# Fitting a minibinder to the helical face of a C39 peptidase

On the surface of a C39 family peptidase from Chloroflexota, a few helices present a patch of alanine, leucine and methionine, with a tryptophan alongside and mostly acidic side chains around the rim. A 74-residue minibinder is modelled covering this patch with its second and third helices and the loop between them. All structures and binding effects described here come from computation, and none is an experimental result.

Target sequence: MPNVLLPVPHFEQSRDGYCLPACVQMVLASFWGNQYNEATLAKILATKQYGTPIYNAKRLQQEGYQVVVSSLTKAQLESCLVEEQPVITRVWTAMLNYWDTETSHVVVVVGCNETAVFLNDPSLSAAPQMVVWDAFLAAWAEYDETAVILSKI

Starting binder: DDDDLDPKGDENFSPLIRKYLRQIRRVIRIAKRKGSRRVARKGRRVIRLVKEEGLSERIARKLAKRLIRLAARL

Co-folded model of the target and the binder:
Amino acid sequence: MPNVLLPVPHFEQSRDGYCLPACVQMVLASFWGNQYNEATLAKILATKQYGTPIYNAKRLQQEGYQVVVSSLTKAQLESCLVEEQPVITRVWTAMLNYWDTETSHVVVVVGCNETAVFLNDPSLSAAPQMVVWDAFLAAWAEYDETAVILSKI
Amino acid sequence: DDDDLDPKGDENFSPLIRKYLRQIRRVIRIAKRKGSRRVARKGRRVIRLVKEEGLSERIARKLAKRLIRLAARL
């Protein structure tokens, strides 16, 4: 079991529907500094008032990034973290202890240990949030364990 | 795949987990009868997650309740 906590800068989303732009902003900043502000990312990602489909992350390929949008296993997620790669994930919030509503949401996995994952959740000003593994896996399974991995070509 | 509906091996889980697995299997059967591949797939995924990752009773209950609500709308 890895014991990893990546130094991913945290950004709180400025409004509802902007969780994907905020998560992308966090990951890009963790590797390359502030590349884009949230509003610019919302335009690139075609963000709508009700949210942004996670597959719109592929639009970052036009900006020169390699983008993988895929289902991962727990082991693959752990391997990403060991390789110092934060992972953007789609989750159902009802399984997360710090949420009190049920919705589709996007968060950045920034670390894990034997018992928990650590999330930068753009709905909050505080980060990271510690979530026990079984709660995270349940939240993630609702949306087919979908993940976004960003890197530069 | 109907292997997820087979209760063989369930004796290795607590009585409460076994109850949730039975509820989830009932949801899968309802979803298949109603033609909802999506709900049936979600149910099968939950069965596998419970068995492979050893989910707590609290999380398994939440997943079972979610699936029951989905099936009720079919």
């Amino acid at each position: 079991m890895p014991n990893v906590l990546l130094p991913v800068p945290h950004f709180e989303q400025s409004r509802d529907g902007y969780c994907l732009p905020a998560c992308v902003q966090m990951v890009l900043a963790s590797f390359w500094g502030n590349q884009y502000n949230e509003a610019t990312l919302a335009k690139i990602l075609a963000t709508k008032q009700y949210g942004t489909p996670i597959y719109n992350a592929k639009r970052l390929q036009q900006e020169g990034y390699q983008v993988v949008v895929s289902s991962l296993t727990k082991a693959q997620l752990e391997s990403c973290l060991v390789e110092e790669q934060p992972v953007i994930t789609r989750v159902w919030t009802a399984m997360l202890n710090y949420w009190d509503t049920e919705t589709s949401h996007v968060v950045v996995v920034v670390g894990c240990n034997e018992t928990a994952v650590f999330l930068n959740d753009p709905s909050l000003s505080a980060a990271p949030q510690m979530v026990v593994w079984d709660a995270f896996l349940a939240a993630w399974a609702e949306y087919d364990e979908t993940a976004v991995i960003l890197s530069k070509i | 795949d109907d292997d997820d509906l087979d209760p063989k091996g369930d004796e290795n889980f607590s009585p409460l987990i076994r109850k949730y697995l039975r509820q989830i299997r009932r949801v899968i059967r309802i979803a298949k009868r109603k033609g909802s591949r999506r709900v049936a797939r979600k149910g099968r995924r939950v069965i596998r997650l419970v068995k492979e990752e050893g989910l707590s009773e609290r999380i398994a209950r939440k997943l079972a309740k979610r699936l029951i609500r989905l099936a009720a709308r079919l």

In the starting design, binder residues Leu49, Ile59 and Leu63 cover the target's Leu137, Ala135, Ala138 and Met95. Around them, the binder's Lys42, Arg45, Arg66 and Arg69 form salt bridges with the acidic rim. This design is the first lead, and each candidate is built from the current lead and compared with it.

## The loop and its flanking helices

Ser56Pro changes a loop residue that hydrogen bonds to the target's Asp134 through both backbone and side chain. Predicted affinity falls sharply, and no reliable bound arrangement emerges. Proline has neither a backbone NH nor a side-chain donor, so it probably leaves the aspartate unsatisfied.

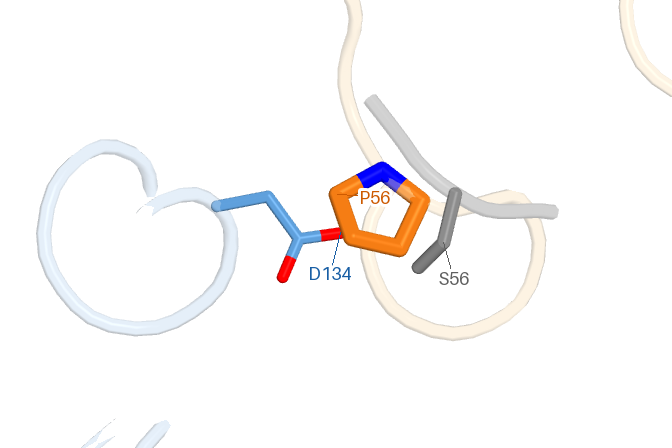
Ser56Pro is overlaid on the lead's pose beside target Asp134, with the old side chain gray, the new one orange and the target's residues blue. In every panel, a dashed line is a polar contact in that particular model; the discussion ignores those that don't recur across predictions.

On helix 3, Arg66His replaces an arginine that lies against the target's Trp92 and forms a salt bridge with its Glu142. The modelled interface improves, and this becomes the current lead. His66 still touches Trp92, and now both rests against Glu142 and hydrogen bonds to it. A compact ring may serve these neighbors with less flexibility to lose.

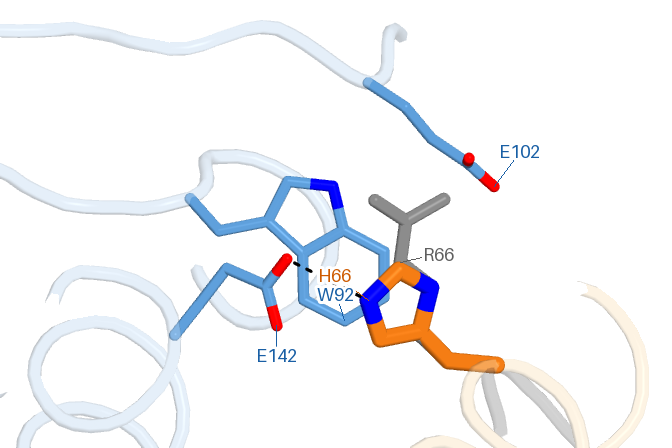
Arg66His is shown with target Trp92, Glu102 and Glu142.

Leu49Gly + Glu53Arg + Leu55Ile + Lys62Arg spans both helices and the loop. Binder Leu49 and Glu53 touch target Leu137, Glu53 also pairs with target Lys74, Leu55 meets target Asp134, and Lys62 contacts target Ala94 and Met95. The candidate is a far poorer predicted binder and cannot be placed with confidence. Lost hydrophobic surface and a positive charge facing Lys74 are plausible causes, but no single mutation can be blamed.

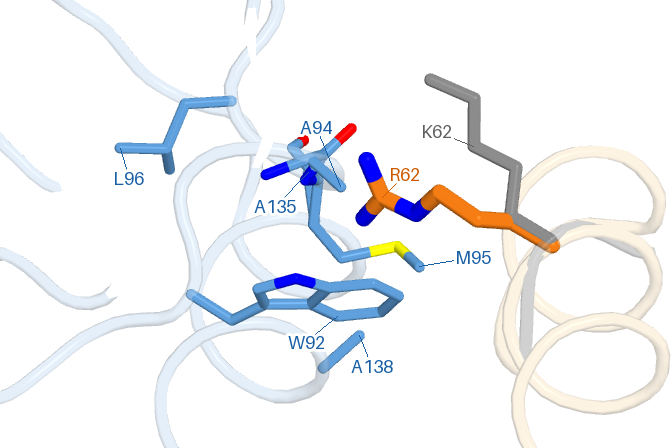
Lys62Arg is overlaid on the lead's pose near target Trp92, Ala94 and Met95.

Leu49Phe enlarges a helix 2 side chain that rests on the target's Leu137. It is computed to be strongly unfavorable, leaving the binder's position uncertain. The rigid ring may be too bulky for this spot.

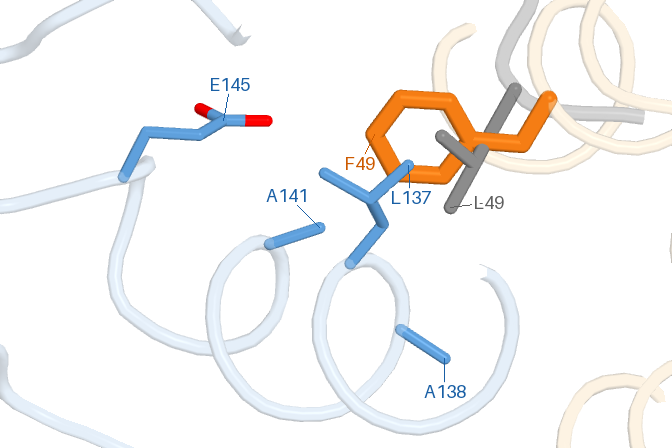
Leu49Phe appears with target Leu137, Ala138, Ala141 and Glu145.

Leu55Asn alters the loop leucine that leans on the target's Asp134. This candidate is predicted to bind much worse, with no dependable docking. Asparagine is close to leucine in size, which suggests that nonpolar character matters here.

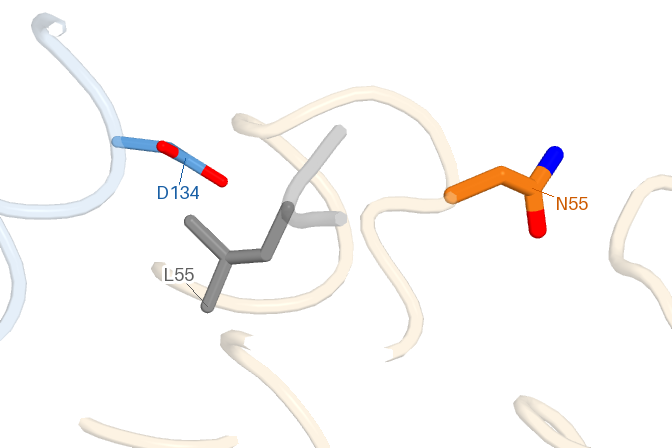
Leu55Asn is superimposed on the lead's pose next to target Asp134.

Arg41Thr replaces a helix 2 arginine that forms a salt bridge with the target's Asp144. Predicted affinity falls. Thr41 makes no lasting contact with the target, presumably because a short, neutral side chain can neither reach nor attract the acid.

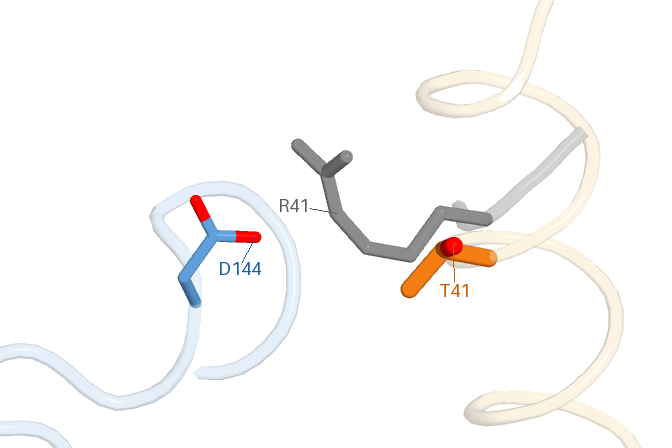
Arg41Thr is shown with target Asp144.

## Around the target's Asp134 and Met95

Leu55Phe puts an aromatic ring in place of the loop leucine beside the target's Asp134. The result is a better predicted binder, and the current lead now carries Phe55 and His66. Phe55 keeps the Asp134 contact and extends to target Leu137, while binder Leu49 loses its close contact with that leucine. The larger side chain seems to cover the hydrophobic patch more effectively from the loop.

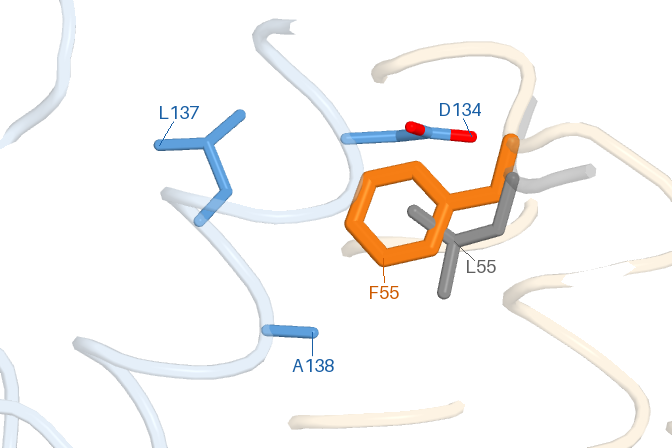
Leu55Phe appears with target Asp134, Leu137 and Ala138.

Lys62Arg, now alone, changes a helix 3 lysine that hydrogen bonds to the backbone of target Ala94 and lies along target Met95. The modelled interface deteriorates badly. Arg62 still touches Met95, but the hydrogen bond disappears and the binder shifts. Since the charge is unchanged, the shape of lysine's small tip is probably what counts.

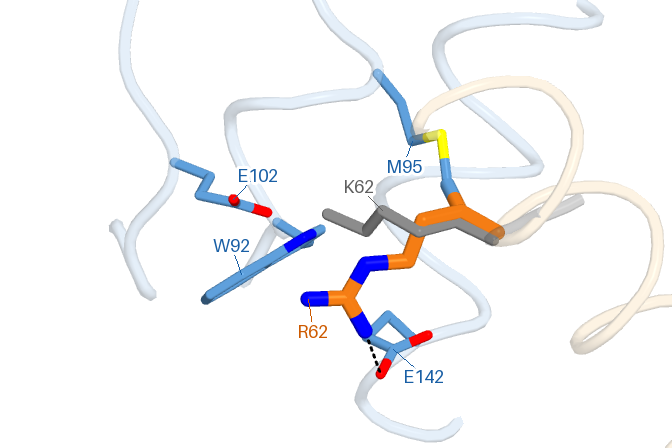
Lys62Arg is shown with the old binder overlaid on the new pose, near target Trp92, Met95, Glu102 and Glu142.

Phe55Arg exchanges the ring touching the target's Asp134 and Leu137 for a positive side chain. Predicted affinity falls steeply, and no convincing complex forms in the model. Even with an aspartate nearby, this position appears to need hydrophobic bulk more than a complementary charge.

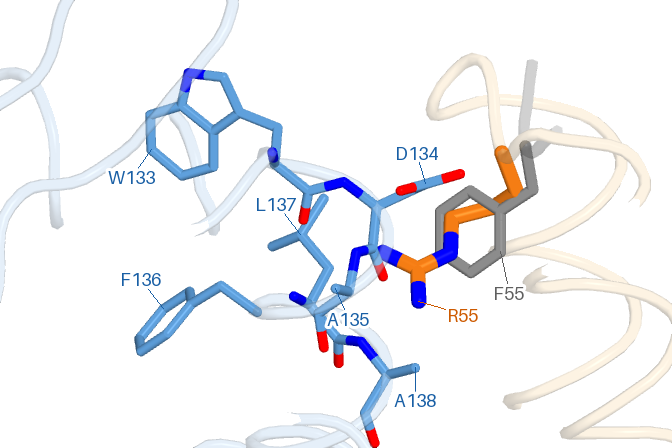
Phe55Arg is overlaid on the lead's pose near target Asp134, Leu137 and Ala138.

Next door, Ser56Arg replaces the serine that hydrogen bonds to the target's Asp134. It is computed to be highly unfavorable, with no trustworthy placement of the binder. Arginine could in principle pair with that aspartate, so the contacts do not explain this result.

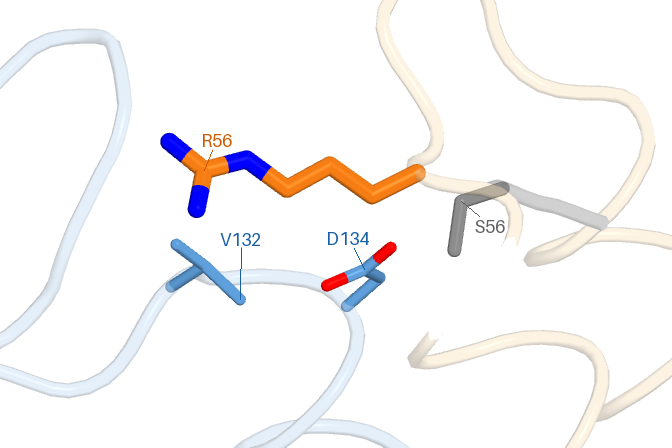
Ser56Arg is shown with target Val132 and Asp134.

## The acidic rim beside helix 2

Arg45Gln neutralizes a binder residue that forms a salt bridge with the target's Glu145. The candidate is predicted to bind far worse, and its bound position is unresolved. Glutamine can still hydrogen bond, so arginine's charge or reach is likely the missing ingredient.

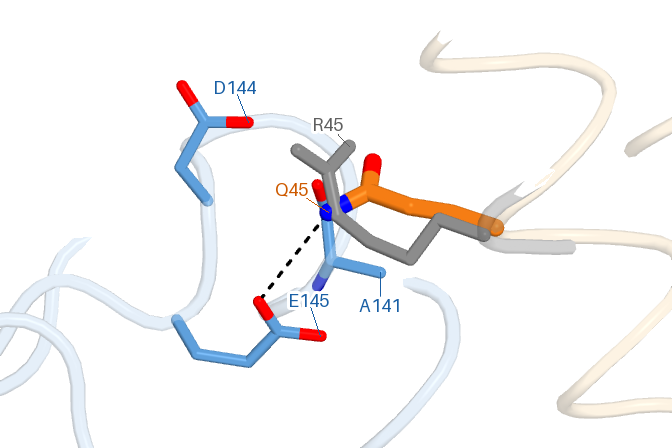
Arg45Gln appears with target Ala141, Asp144 and Glu145.

Arg45Asp reverses the charge on the binder's side of the same salt bridge. Predicted affinity again falls a long way, without a credible docking. An aspartate would probably be repelled by the target's Asp144 and Glu145.

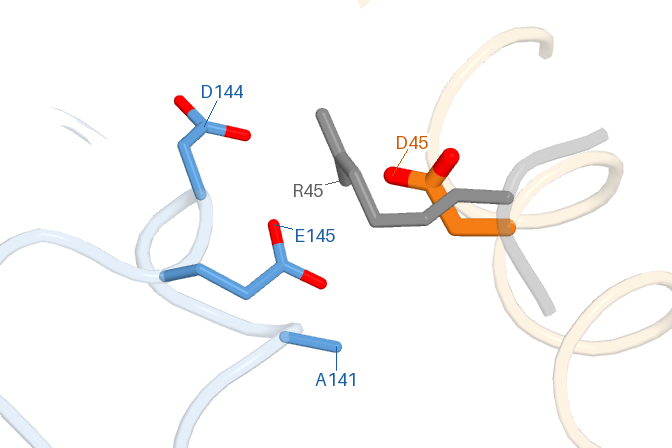
Arg45Asp appears with target Ala141, Asp144 and Glu145.

## The central patch and its borders

Lys42Arg + Glu53Met + Ile59Asn + Lys62Trp alters both helices. In the lead, Lys42 bonds to the side chain and backbone of target Glu142, Glu53 meets target Lys74 and Leu137, Ile59 covers target Asp134 and Ala135, and Lys62 reaches target Ala94 and Met95. The modelled interface deteriorates severely, leaving no contacts that can be trusted. Several interactions may be disrupted together, and their effects cannot be separated.

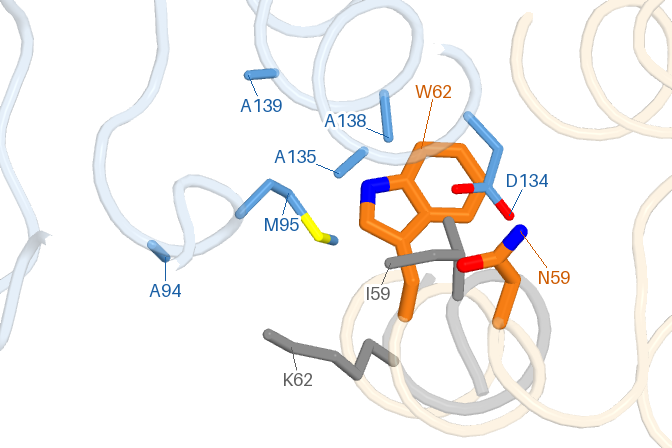
Lys62Trp + Ile59Asn is overlaid on the lead's pose near target Ala94, Met95, Asp134 and Ala135.

Ile59Asn isolates one of those mutations, at the helix 3 residue over the target's Asp134 and Ala135. It too is a much poorer predicted binder, with no well-defined complex. Burying a polar amide against alanine is probably costly, and could by itself account for the previous result.

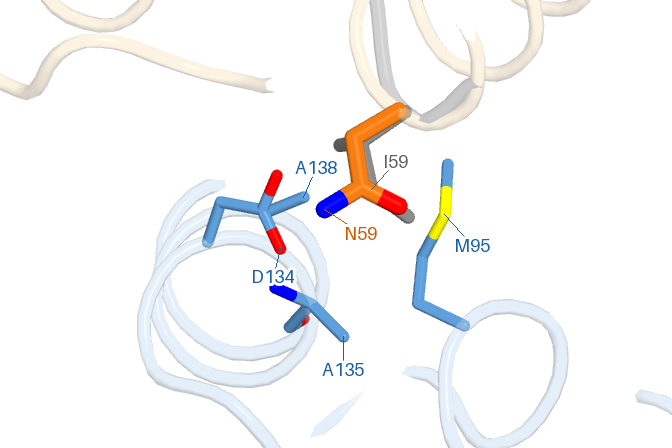
Ile59Asn is superimposed on the lead's pose with target Met95, Asp134, Ala135 and Ala138.

Glu53Asp shortens the binder glutamate that pairs with the target's Lys74 and touches its Leu137. Predicted affinity falls sharply. Asp53 has no stable partner on the target, apparently for lack of reach. Elsewhere, binder Lys42 settles against target Glu142, and binder Leu49 against target Leu137 and Ala138. In the binder's loop, however, Phe55 leaves Leu137 and Ser56 loses its side-chain hydrogen bond to target Asp134.

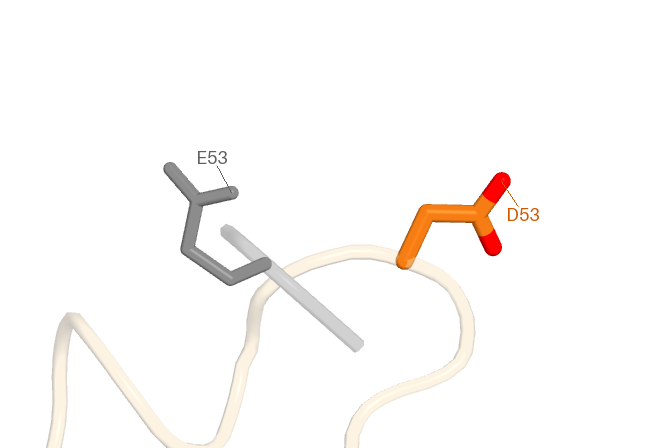
Glu53Asp is shown with the old binder overlaid on the new pose.

Leu49Ile + Phe55Val + Ile59Val + Leu63Val places beta-branched side chains across the center. Binder Leu49 only grazes the target by now, while Phe55, Ile59 and Leu63 together cover the target's Met95, Asp134, Ala135, Leu137 and Ala138. The combination is computed to be very unfavorable, and the binder finds no clear seat. The smaller valines may leave gaps, and beta-branching may strain the helices, though neither effect is isolated.

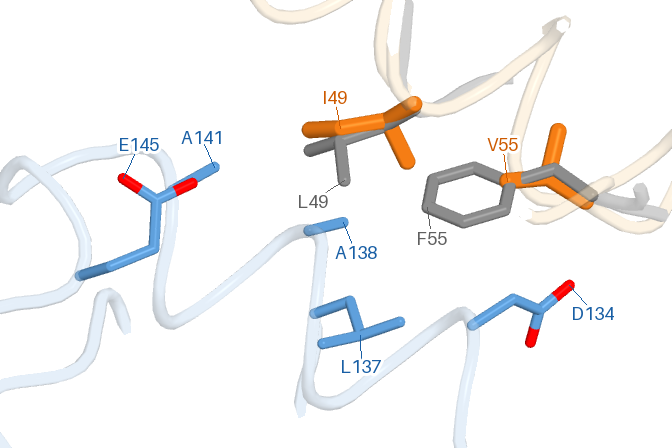
Leu49Ile + Phe55Val is overlaid on the lead's pose near target Asp134, Leu137, Ala138 and Ala141.

Lys42Ala + Ile59Val + Lys62Arg + Leu63Phe changes the lysines bonded to target Glu142 and Ala94, the isoleucine over target Ala135, and the leucine against target Met95 and Ala138. It is predicted to bind much worse, and its orientation is uncertain. Lys62Arg is a likely contributor given its effect alone, while a lost salt bridge and altered packing may add to the cost.

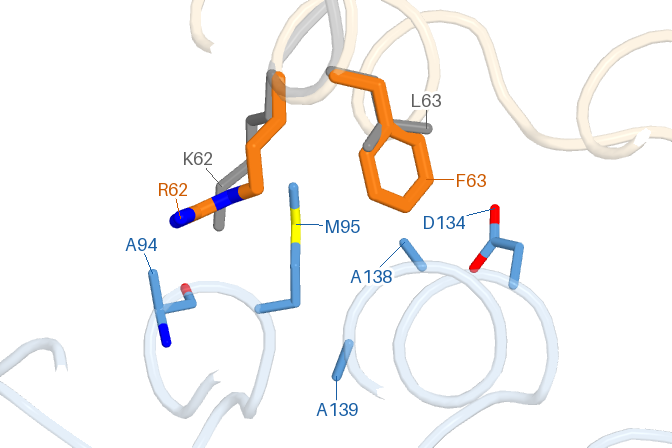
Leu63Phe + Lys62Arg is superimposed on the lead's pose near target Ala94, Met95 and Ala138.

Glu53His + Gly54Arg + Ser56Arg + Arg61Glu reworks the loop and its flanks. Binder Glu53 contacts target Lys74 and Leu137, and Ser56 bonds to target Asp134, whereas Gly54 and Arg61 have no persistent target contacts. Predicted affinity rises, making this the current lead. His53 lies against Lys74 and Leu137 without the former salt bridge. Arg56 keeps the backbone hydrogen bond to Asp134, forms a salt bridge with it and touches target Val132. Arg54 and Glu61 still do not engage the target steadily.

Ser56Arg alone is strongly unfavorable in the predictions, so its value appears to depend on its companions. They may reshape the loop or rebalance its charge, but the gain belongs to the whole set.

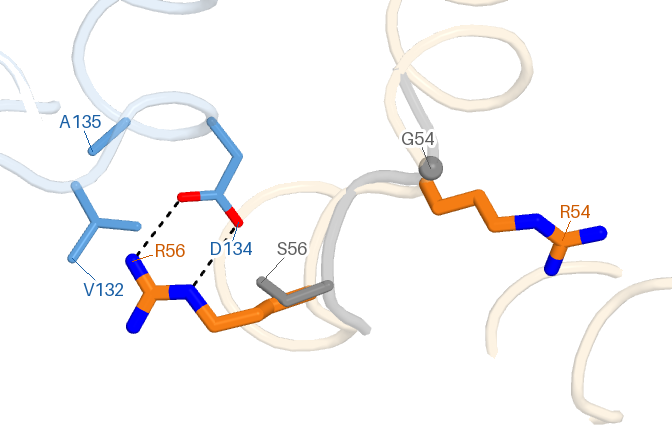
Ser56Arg + Gly54Arg is shown with target Val132, Asp134 and Ala135.

## The whole interface

That candidate is the best design overall and a far better predicted binder than the start. It carries Glu53His + Gly54Arg + Leu55Phe + Ser56Arg + Arg61Glu + Arg66His, and its interface is modelled with confidence.

Final binder: DDDDLDPKGDENFSPLIRKYLRQIRRVIRIAKRKGSRRVARKGRRVIRLVKEHRFRERIAEKLAKHLIRLAARL

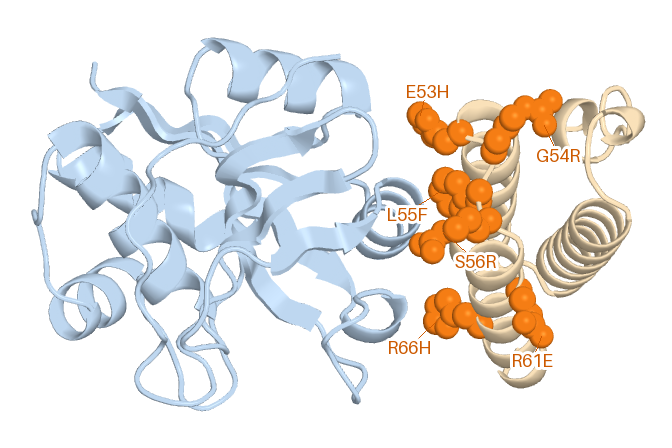
The final complex shows the target in pale blue and the binder in pale orange, with side chains that differ from the start as orange spheres.

The predictions favor a closely fitted hydrophobic center, with binder Phe55, Ile59 and Leu63 covering the target's Met95, Ala135, Leu137 and Ala138. Around it they favor positive side chains facing acids: binder Lys42, Arg45 and Arg69 pair with target Glu142, Glu145 and Glu102, and binder Arg41 is preferred to threonine.

Between center and rim, geometry seems to matter as much as charge. The favored binder has lysine at 62 for the backbone of target Ala94, histidine at 66 beside target Trp92 and Glu142, a backbone NH at 56 for target Asp134, and enough reach at 53 to meet target Lys74 and Leu137. The predictions argue against polar side chains at binder positions 55 and 59, phenylalanine at 49, losing the positive charge at 45, and proline or an unaccompanied arginine mutation at 56. They also disfavor Lys62Arg and Glu53Asp, which preserve the charge but change the fit.